The target was a DUF4890 domain-containing protein from Bacteroidota, possibly a single domain of it, with the sequence: MNKISLFVIAVMLLSVSANAQGGMQRRTVEERVAAAHQKIDSAFKPDAAKFEKIDAAFTTYYKASDKVREELMSGGGRPDREVMQAKMLPLTEARDKDLKAAFGEADFKKFKEEVEPALNPRRGGPGGPGGRP

The starting binder was a nanobody (VHH) with the sequence: QLQLVESGGGLVQPGGSLRLSCEASGFTFSKVWMAWYRQAPGKQRELVAFIFTTGSAIYADSVKGRFTISRDNAKNTVYLQMNSLRPEDTAIYYCAKVALKDGGLEVDYWGKGTPVTVSS

The two are predicted to dock like this:
Amino acid sequence: MNKISLFVIAVMLLSVSANAQGGMQRRTVEERVAAAHQKIDSAFKPDAAKFEKIDAAFTTYYKASDKVREELMSGGGRPDREVMQAKMLPLTEARDKDLKAAFGEADFKKFKEEVEPALNPRRGGPGGPGGRP
Amino acid sequence: QLQLVESGGGLVQPGGSLRLSCEASGFTFSKVWMAWYRQAPGKQRELVAFIFTTGSAIYADSVKGRFTISRDNAKNTVYLQMNSLRPEDTAIYYCAKVALKDGGLEVDYWGKGTPVTVSS
């Protein structure tokens, strides 16, 4: 068994069986920012000052998106996808303004094309990898 | 041998300050993410703050603006400066070596914890 397989098994054994469902638990804002940070670090290696701005932009974005989700869920049942997308658009635009300022034009373009699509791979919606067991 | 040794906890009045330290050994400290977690009586352990290798940090909402995580790679030490302490900050505070997995932030190793009590 290779190191990756042993590590995954150990983590699954230490986690309560709820983690065996994959995608059943919503990640915290902090976990989502950490995931974005890791992918951005792999692609760009920003310095500390640049990363402070990038991490702040994602923190603001994920907190605001959670509030939109809470508001839409308070109306009963799951949110309408088109309503959710319309509410999210100004949040994405605000995030992207901050990211463009931190990255610069060329790296921001690379982020939008190569990194942003990977930030939601666990969603069951269009473009996501799906909730496969 | 991997070790995380916390210190600096104790009893403090509301509005007071404490600085926690966590000295690490047994791994390349400068290449790993570090975190502080806390566990209040009767509650589950929760993330307080974590710090990337670059020095950038993320905070739980309940502590943002009052707590500051920092690291000194030369001393293999991570710190938690806690200001404007409140009774609800009463907990055992744990230093942790963390990594991101597909299932979220996962702790590779926990410290033993240092108790913090905020009380009149």

The site lay mainly on two helical stretches of the target, Glu30 to Gln38 and Ala48 to Lys63, and on the loops leading into them. In the starting model, binder residues Trp33 (CDR1), Leu47 (framework), Phe50, Phe52 and Ile58 (CDR2), and Leu100 and Leu105 (CDR3) covered the first stretch, while Thr54 and Ser56 (CDR2) and Asp61 and Lys64 (framework) faced the second. Residues were numbered sequentially along each chain, without an antibody scheme. All structures and binding outcomes described here were computed, and none was measured. Each trial made one mutation in the best design so far, termed the current lead, and was judged against it.

In trial 1, p.Ile58Leu in CDR2 was predicted to stabilize the complex and was carried forward. Both isomers lay against target Glu30 and Val33, but with leucine present, binder Phe52 also reached target Asp55. Moving the side-chain branch away from the backbone may have let this part of CDR2 settle more closely while remaining hydrophobic.

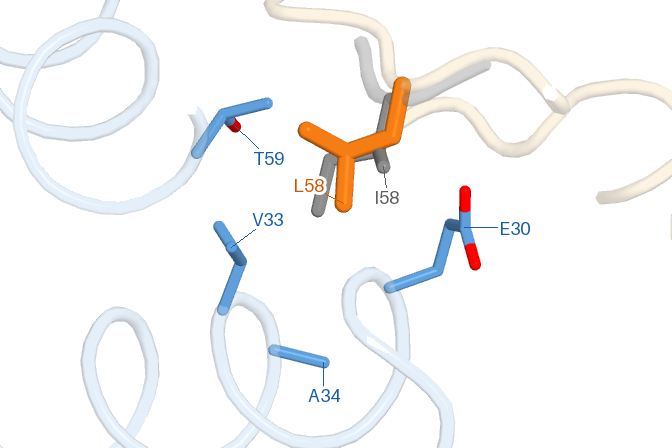
The p.Ile58Leu mutation, with the old side chain in gray, the new one in orange, and target Glu30, Val33, Ala34 and Thr59 in blue. In every panel, a dashed line is a polar contact in that particular model; only those that persist from model to model count as bonds in the text.

Trial 2 introduced p.Ser56Arg in CDR2, which was predicted to destabilize the complex severely. The serine had formed a hydrogen bond with target Asp55, and the arginine variant could not be placed reliably on the target. Although arginine can pair with aspartate, it was probably too long for a spot where a short hydroxyl side chain already reached.

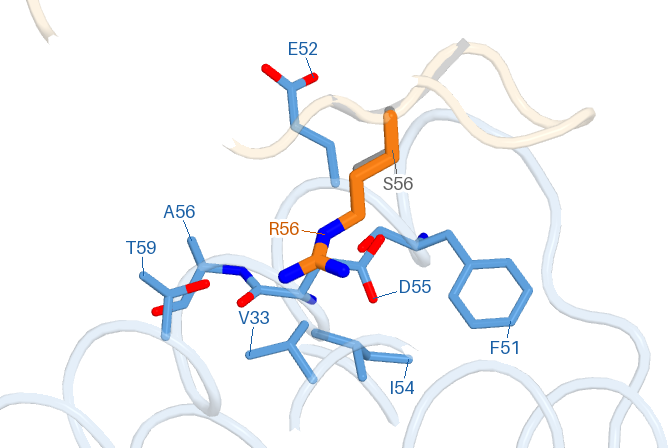
The p.Ser56Arg variant laid onto the earlier pose, near target Phe51, Glu52, Asp55 and Thr59.

In trial 3, p.Leu58Lys produced a large predicted destabilization. Leucine had rested on target Glu30 and Val33, whereas lysine gave no dependable binding arrangement. The nearby glutamate apparently could not compensate for bringing a charge toward the nonpolar valine.

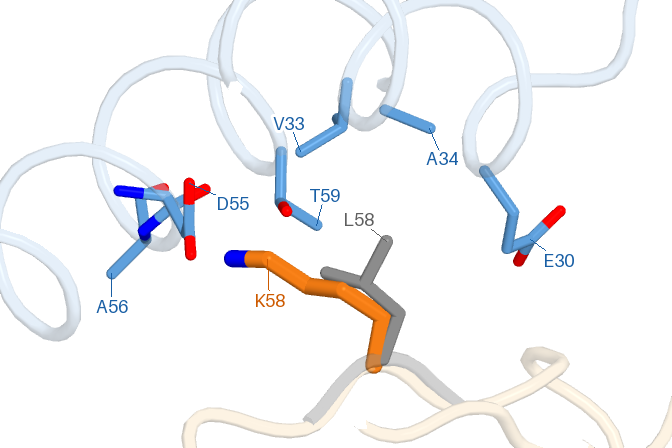
The p.Leu58Lys variant superposed on the earlier pose, with target Glu30, Val33, Asp55 and Thr59.

The mutation in trial 4, p.Ser56Gly, was predicted to destabilize the complex. Glycine lacked the hydroxyl that had bonded to target Asp55 and made no lasting contact of its own. The binder shifted, its Phe52 and Thr54 left target Asp55 and Phe51, respectively, and its Asp61 approached the similarly charged target Glu30. Together with the arginine result, this suggested a preference for a small polar side chain.

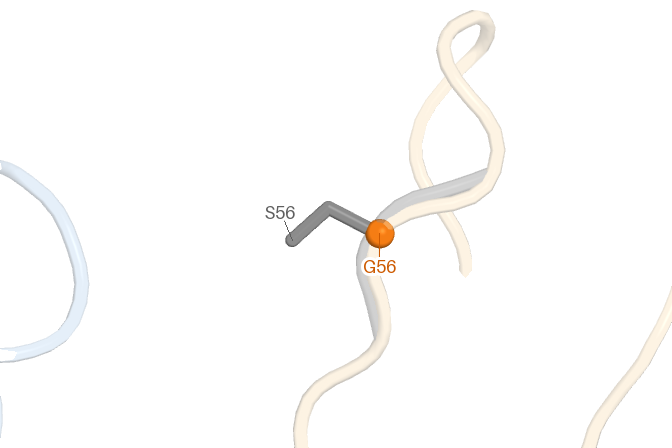
The p.Ser56Gly mutation, with the old binder laid onto the new pose and no target residue near enough to draw.

Trial 5 tested p.Leu100Glu in CDR3, and the complex was predicted to be far less stable. The leucine had touched target Ala35 in the current lead, and no trustworthy pose emerged with glutamate. A carboxylate would be costly to shield from water against an alanine methyl group, and might also be repelled by target Glu31.

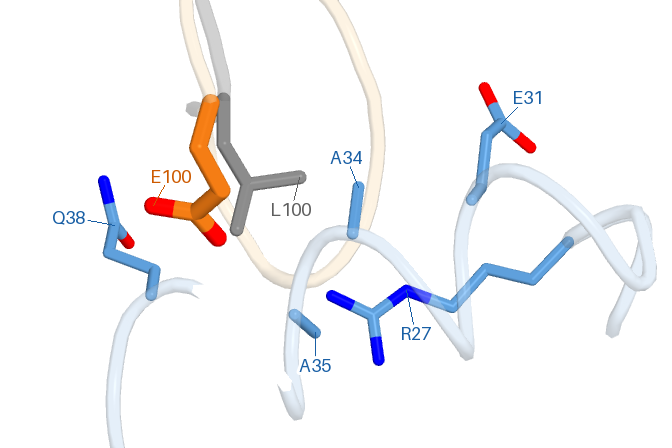
The p.Leu100Glu variant placed on the earlier pose, beside target Glu31, Ala34, Ala35 and Gln38.

In trial 6, p.Leu105Tyr in CDR3 was predicted to destabilize the complex greatly. Leucine had lain against target Glu31 while its backbone hydrogen-bonded to the same residue. The variant's position was uncertain, but the larger, rigid ring may have prevented that close approach.

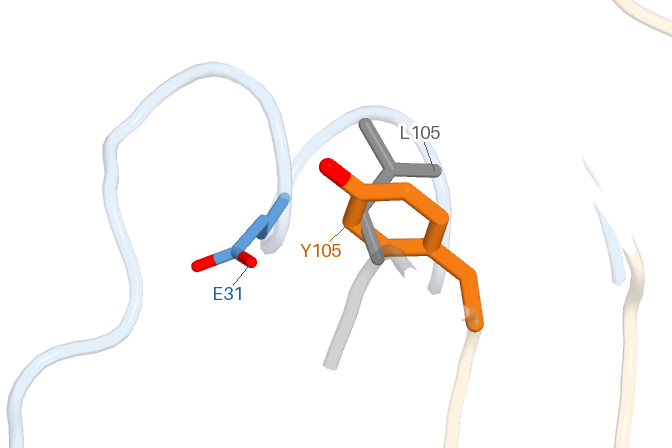
The p.Leu105Tyr variant laid onto the earlier pose, next to target Glu31.

Trial 7 made p.Phe52Lys in CDR2, with strong destabilization predicted. The phenyl ring had spanned both helical stretches, meeting target Ala34, His37 and Asp55, and the lysine variant found no convincing fit. A flexible, charged chain was presumably a poor substitute for that broad nonpolar face.

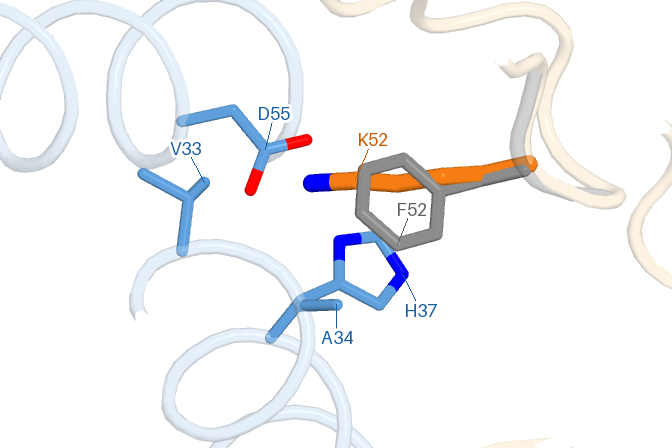
The p.Phe52Lys variant superposed on the earlier pose, with target Val33, Ala34, His37 and Asp55.

In trial 8, p.Phe52Thr was likewise predicted to destabilize the complex severely. No reliable model of binding remained. Threonine is uncharged but probably too short to reach across target Ala34, His37 and Asp55, implying that size or shape mattered as well.

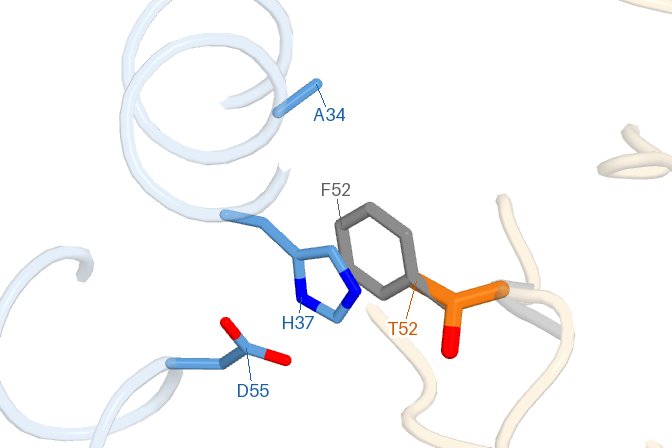
The p.Phe52Thr variant placed on the earlier pose, among target Ala34, His37 and Asp55.

The mutation in trial 9, p.Leu105Ile, left predicted stability essentially unchanged and was not retained. Isoleucine preserved the backbone hydrogen bond and the packing with target Glu31, although binder Phe52 no longer touched target Asp55. The position thus seemed to accept aliphatic side chains of similar size more readily than tyrosine.

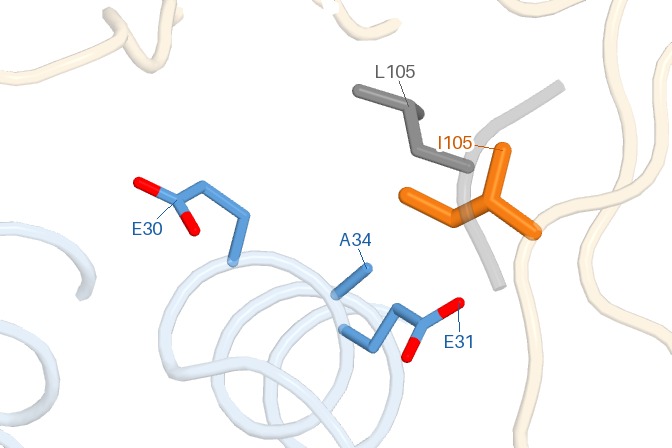
The p.Leu105Ile mutation beside target Glu30, Glu31 and Ala34.

Trial 10 introduced p.Trp33Gly in CDR1, which was predicted to destabilize the complex heavily. The indole had covered target Ala34 and Gln38, and with glycine the binder's placement became uncertain. Removing the whole side chain may have left a gap or loosened the local backbone.

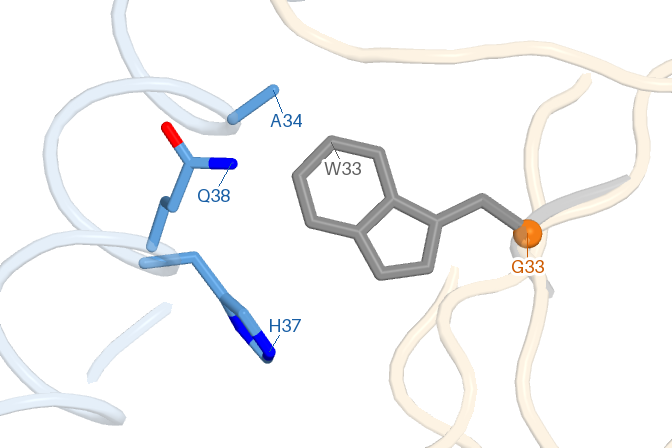
The p.Trp33Gly variant laid onto the earlier pose, facing target Ala34, His37 and Gln38.

In trial 11, p.Thr54Val in CDR2 was predicted to stabilize the complex greatly, and it joined p.Ile58Leu in the current lead. Threonine had contacted target Ala48 and Phe51. In a shifted pose, valine kept these partners and added target Asp47, while binder Ser56 came against target Phe51. Because valine resembles threonine with a methyl in place of the hydroxyl, the gain plausibly came from a better match to the nonpolar alanine and phenylalanine.

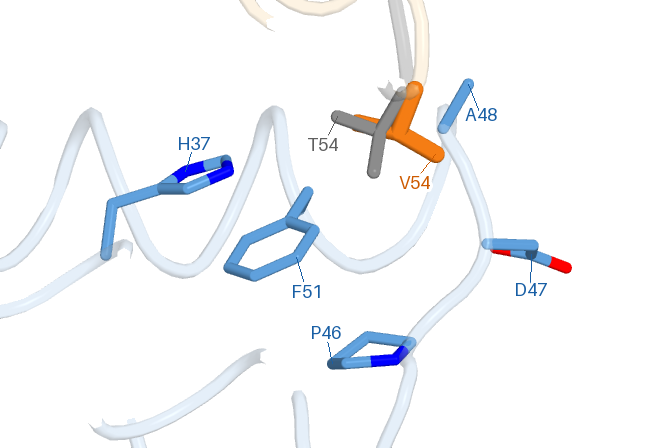
The p.Thr54Val mutation, with the old binder laid onto the new pose, near target Asp47, Ala48 and Phe51.

Trial 12 tested p.Trp33Val, which had no appreciable effect on predicted stability and was not kept. The binder's new valine still touched target Gln38 but not Ala34. As the pose moved, binder Tyr37 hydrogen-bonded to target Glu31, binder Phe50 met the same glutamate, and binder Leu58 exchanged target Glu30 for Ala34, while binder Ser56 lost target Phe51 and Asp55. These changes may have balanced out. In this background, at least, a smaller hydrophobic residue could stand in for tryptophan.

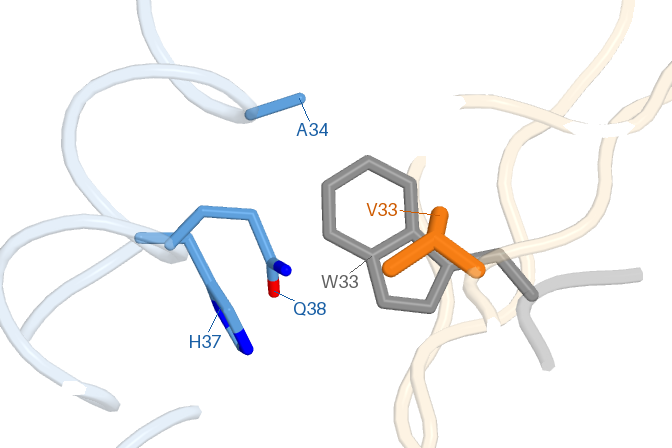
The p.Trp33Val mutation opposite target Ala34, His37 and Gln38.

In trial 13, p.Leu100Val was predicted to destabilize the complex sharply. Valine retained leucine's contact with target Ala35 and added Gln38, but the pose shifted and binder Ser56 parted from target Phe51. The contacts did not readily explain so large a loss.

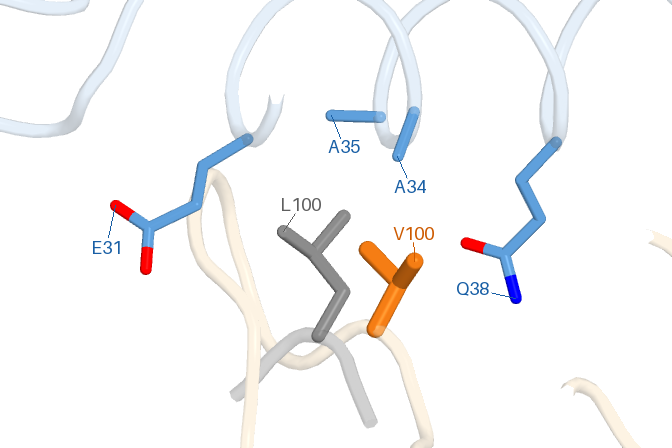
The p.Leu100Val mutation with target Glu31, Ala34, Ala35 and Gln38.

Trial 14 made p.Phe52Asp, and the predicted destabilization was large. In the current lead the ring lay on target Ala34 and His37, whereas aspartate yielded no credible pose. It offered little surface for packing and may have brought a negative charge too near target Asp55.

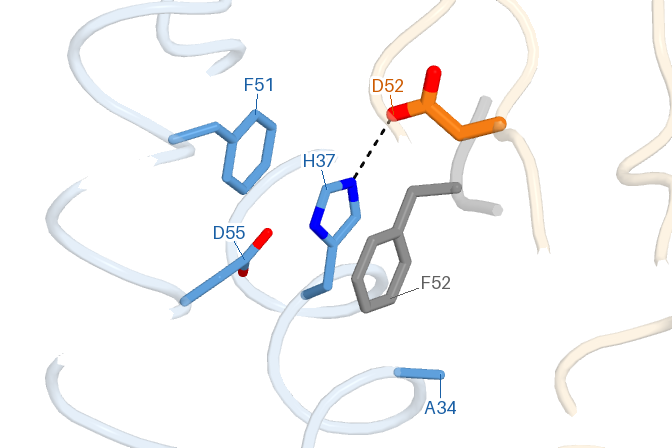
The p.Phe52Asp mutation among target Ala34, His37, Phe51 and Asp55.

The mutation in trial 15, p.Gly104Arg in CDR3, was predicted to stabilize the complex and entered the current lead. Glycine had only grazed target Arg27 and Glu31. With a shift in pose, arginine lay along both, formed a salt bridge with target Glu31 and donated a hydrogen bond to the backbone of target Arg26. Its length and positive charge appeared well suited to engaging the acidic helix and the preceding loop together.

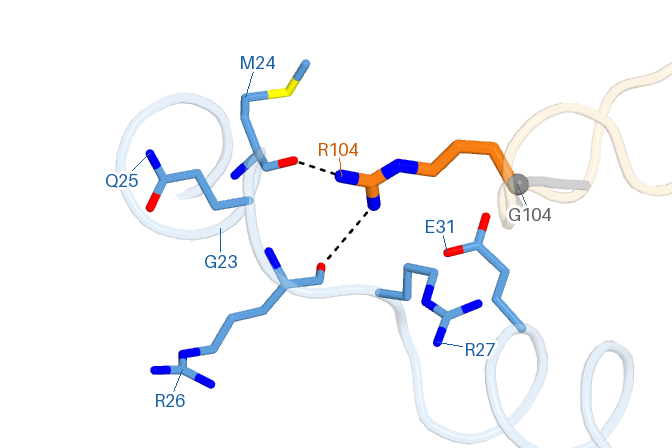
The p.Gly104Arg mutation, with the old binder laid onto the new pose, near target Arg26, Arg27 and Glu31.

In trial 16, p.Phe52His was predicted to destabilize the complex strongly. Histidine stayed against target His37 and hydrogen-bonded to it, but gave up target Ala34. Binder Val54 lost target Asp47 and Phe51, and binder Ser56 lost its hydrogen bond to target Asp55, although binder Leu100 gained target Gln38. A smaller, polar ring seemed unable to keep the neighboring CDR2 residues seated.

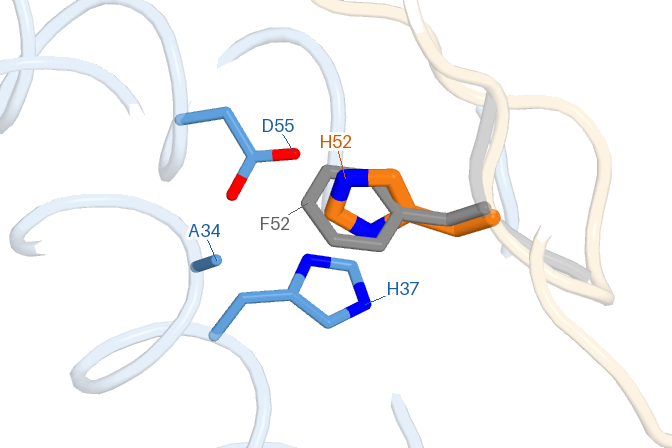
The p.Phe52His mutation beside target Ala34, His37 and Asp55.

Trial 17 introduced p.Leu58Asn, which lowered the predicted stability of the complex. Asparagine traded packing against target Glu30 and Val33 for a hydrogen bond to target Thr59, while binder Phe50 and Phe52 picked up target Glu30 and Asp55, respectively. These additions apparently did not repay the lost hydrophobic contact, in keeping with the lysine result.

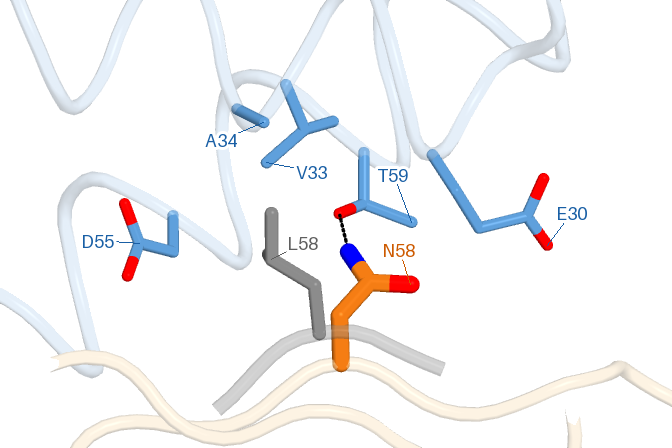
The p.Leu58Asn mutation with target Glu30, Val33, Asp55 and Thr59.

In trial 18, p.Phe52Gln was predicted to destabilize the complex severely. No well-defined interface replaced the one in which phenylalanine met target Ala34 and His37. Like the other replacements here, glutamine lacked a large nonpolar ring, the likeliest common cause of the losses.

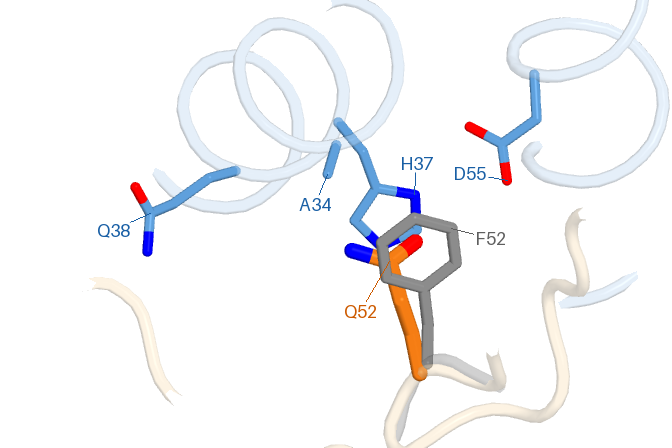
The p.Phe52Gln variant laid onto the earlier pose, with target Ala34, His37, Gln38 and Asp55.

The best design overall was p.Thr54Val + p.Ile58Leu + p.Gly104Arg, which had a confidently modeled interface and was predicted to form a far more stable complex than the starting nanobody. Its sequence was: QLQLVESGGGLVQPGGSLRLSCEASGFTFSKVWMAWYRQAPGKQRELVAFIFTVGSALYADSVKGRFTISRDNAKNTVYLQMNSLRPEDTAIYYCAKVALKDGRLEVDYWGKGTPVTVSS

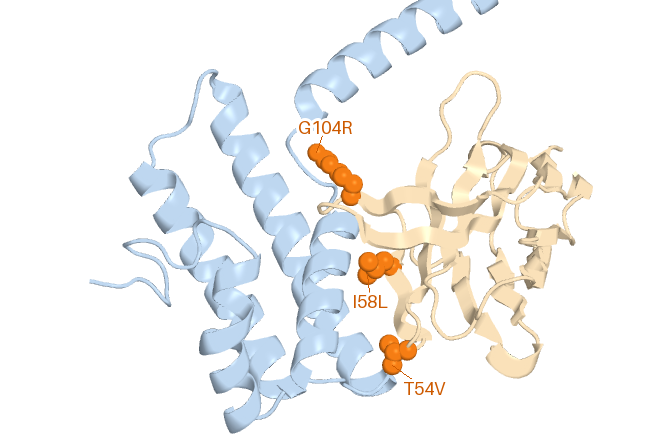
The whole final complex, with the target in pale blue, the binder in pale orange and the side chains that differ from the start as orange spheres.

Taken together, the predictions favored a binder that laid hydrophobic side chains across the target's helices, chiefly from CDR2. Binder Phe52, on target Ala34 and His37, tolerated none of the replacements tried. Valine was preferred to threonine at binder position 54, against target Ala48 and Phe51, and leucine did best at position 58, against target Glu30 and Val33. In CDR3, leucine was favored at position 100, over target Ala35, and either leucine or isoleucine at position 105. Binder position 33 accepted tryptophan or valine. Polar side chains were favored where they reached a suitable partner, with a small serine at binder position 56 for target Asp55 and a long arginine at position 104 for target Glu31 and the adjoining loop.

The predictions disfavored charged or polar replacements at binder positions 52 and 58, glutamate or the shorter valine at 100, glycine at 33 or 56, and added bulk at 56 or 105. Neither a nearby opposite charge nor a new hydrogen bond was enough to improve predicted stability when it came at the expense of a well-fitted hydrophobic side chain.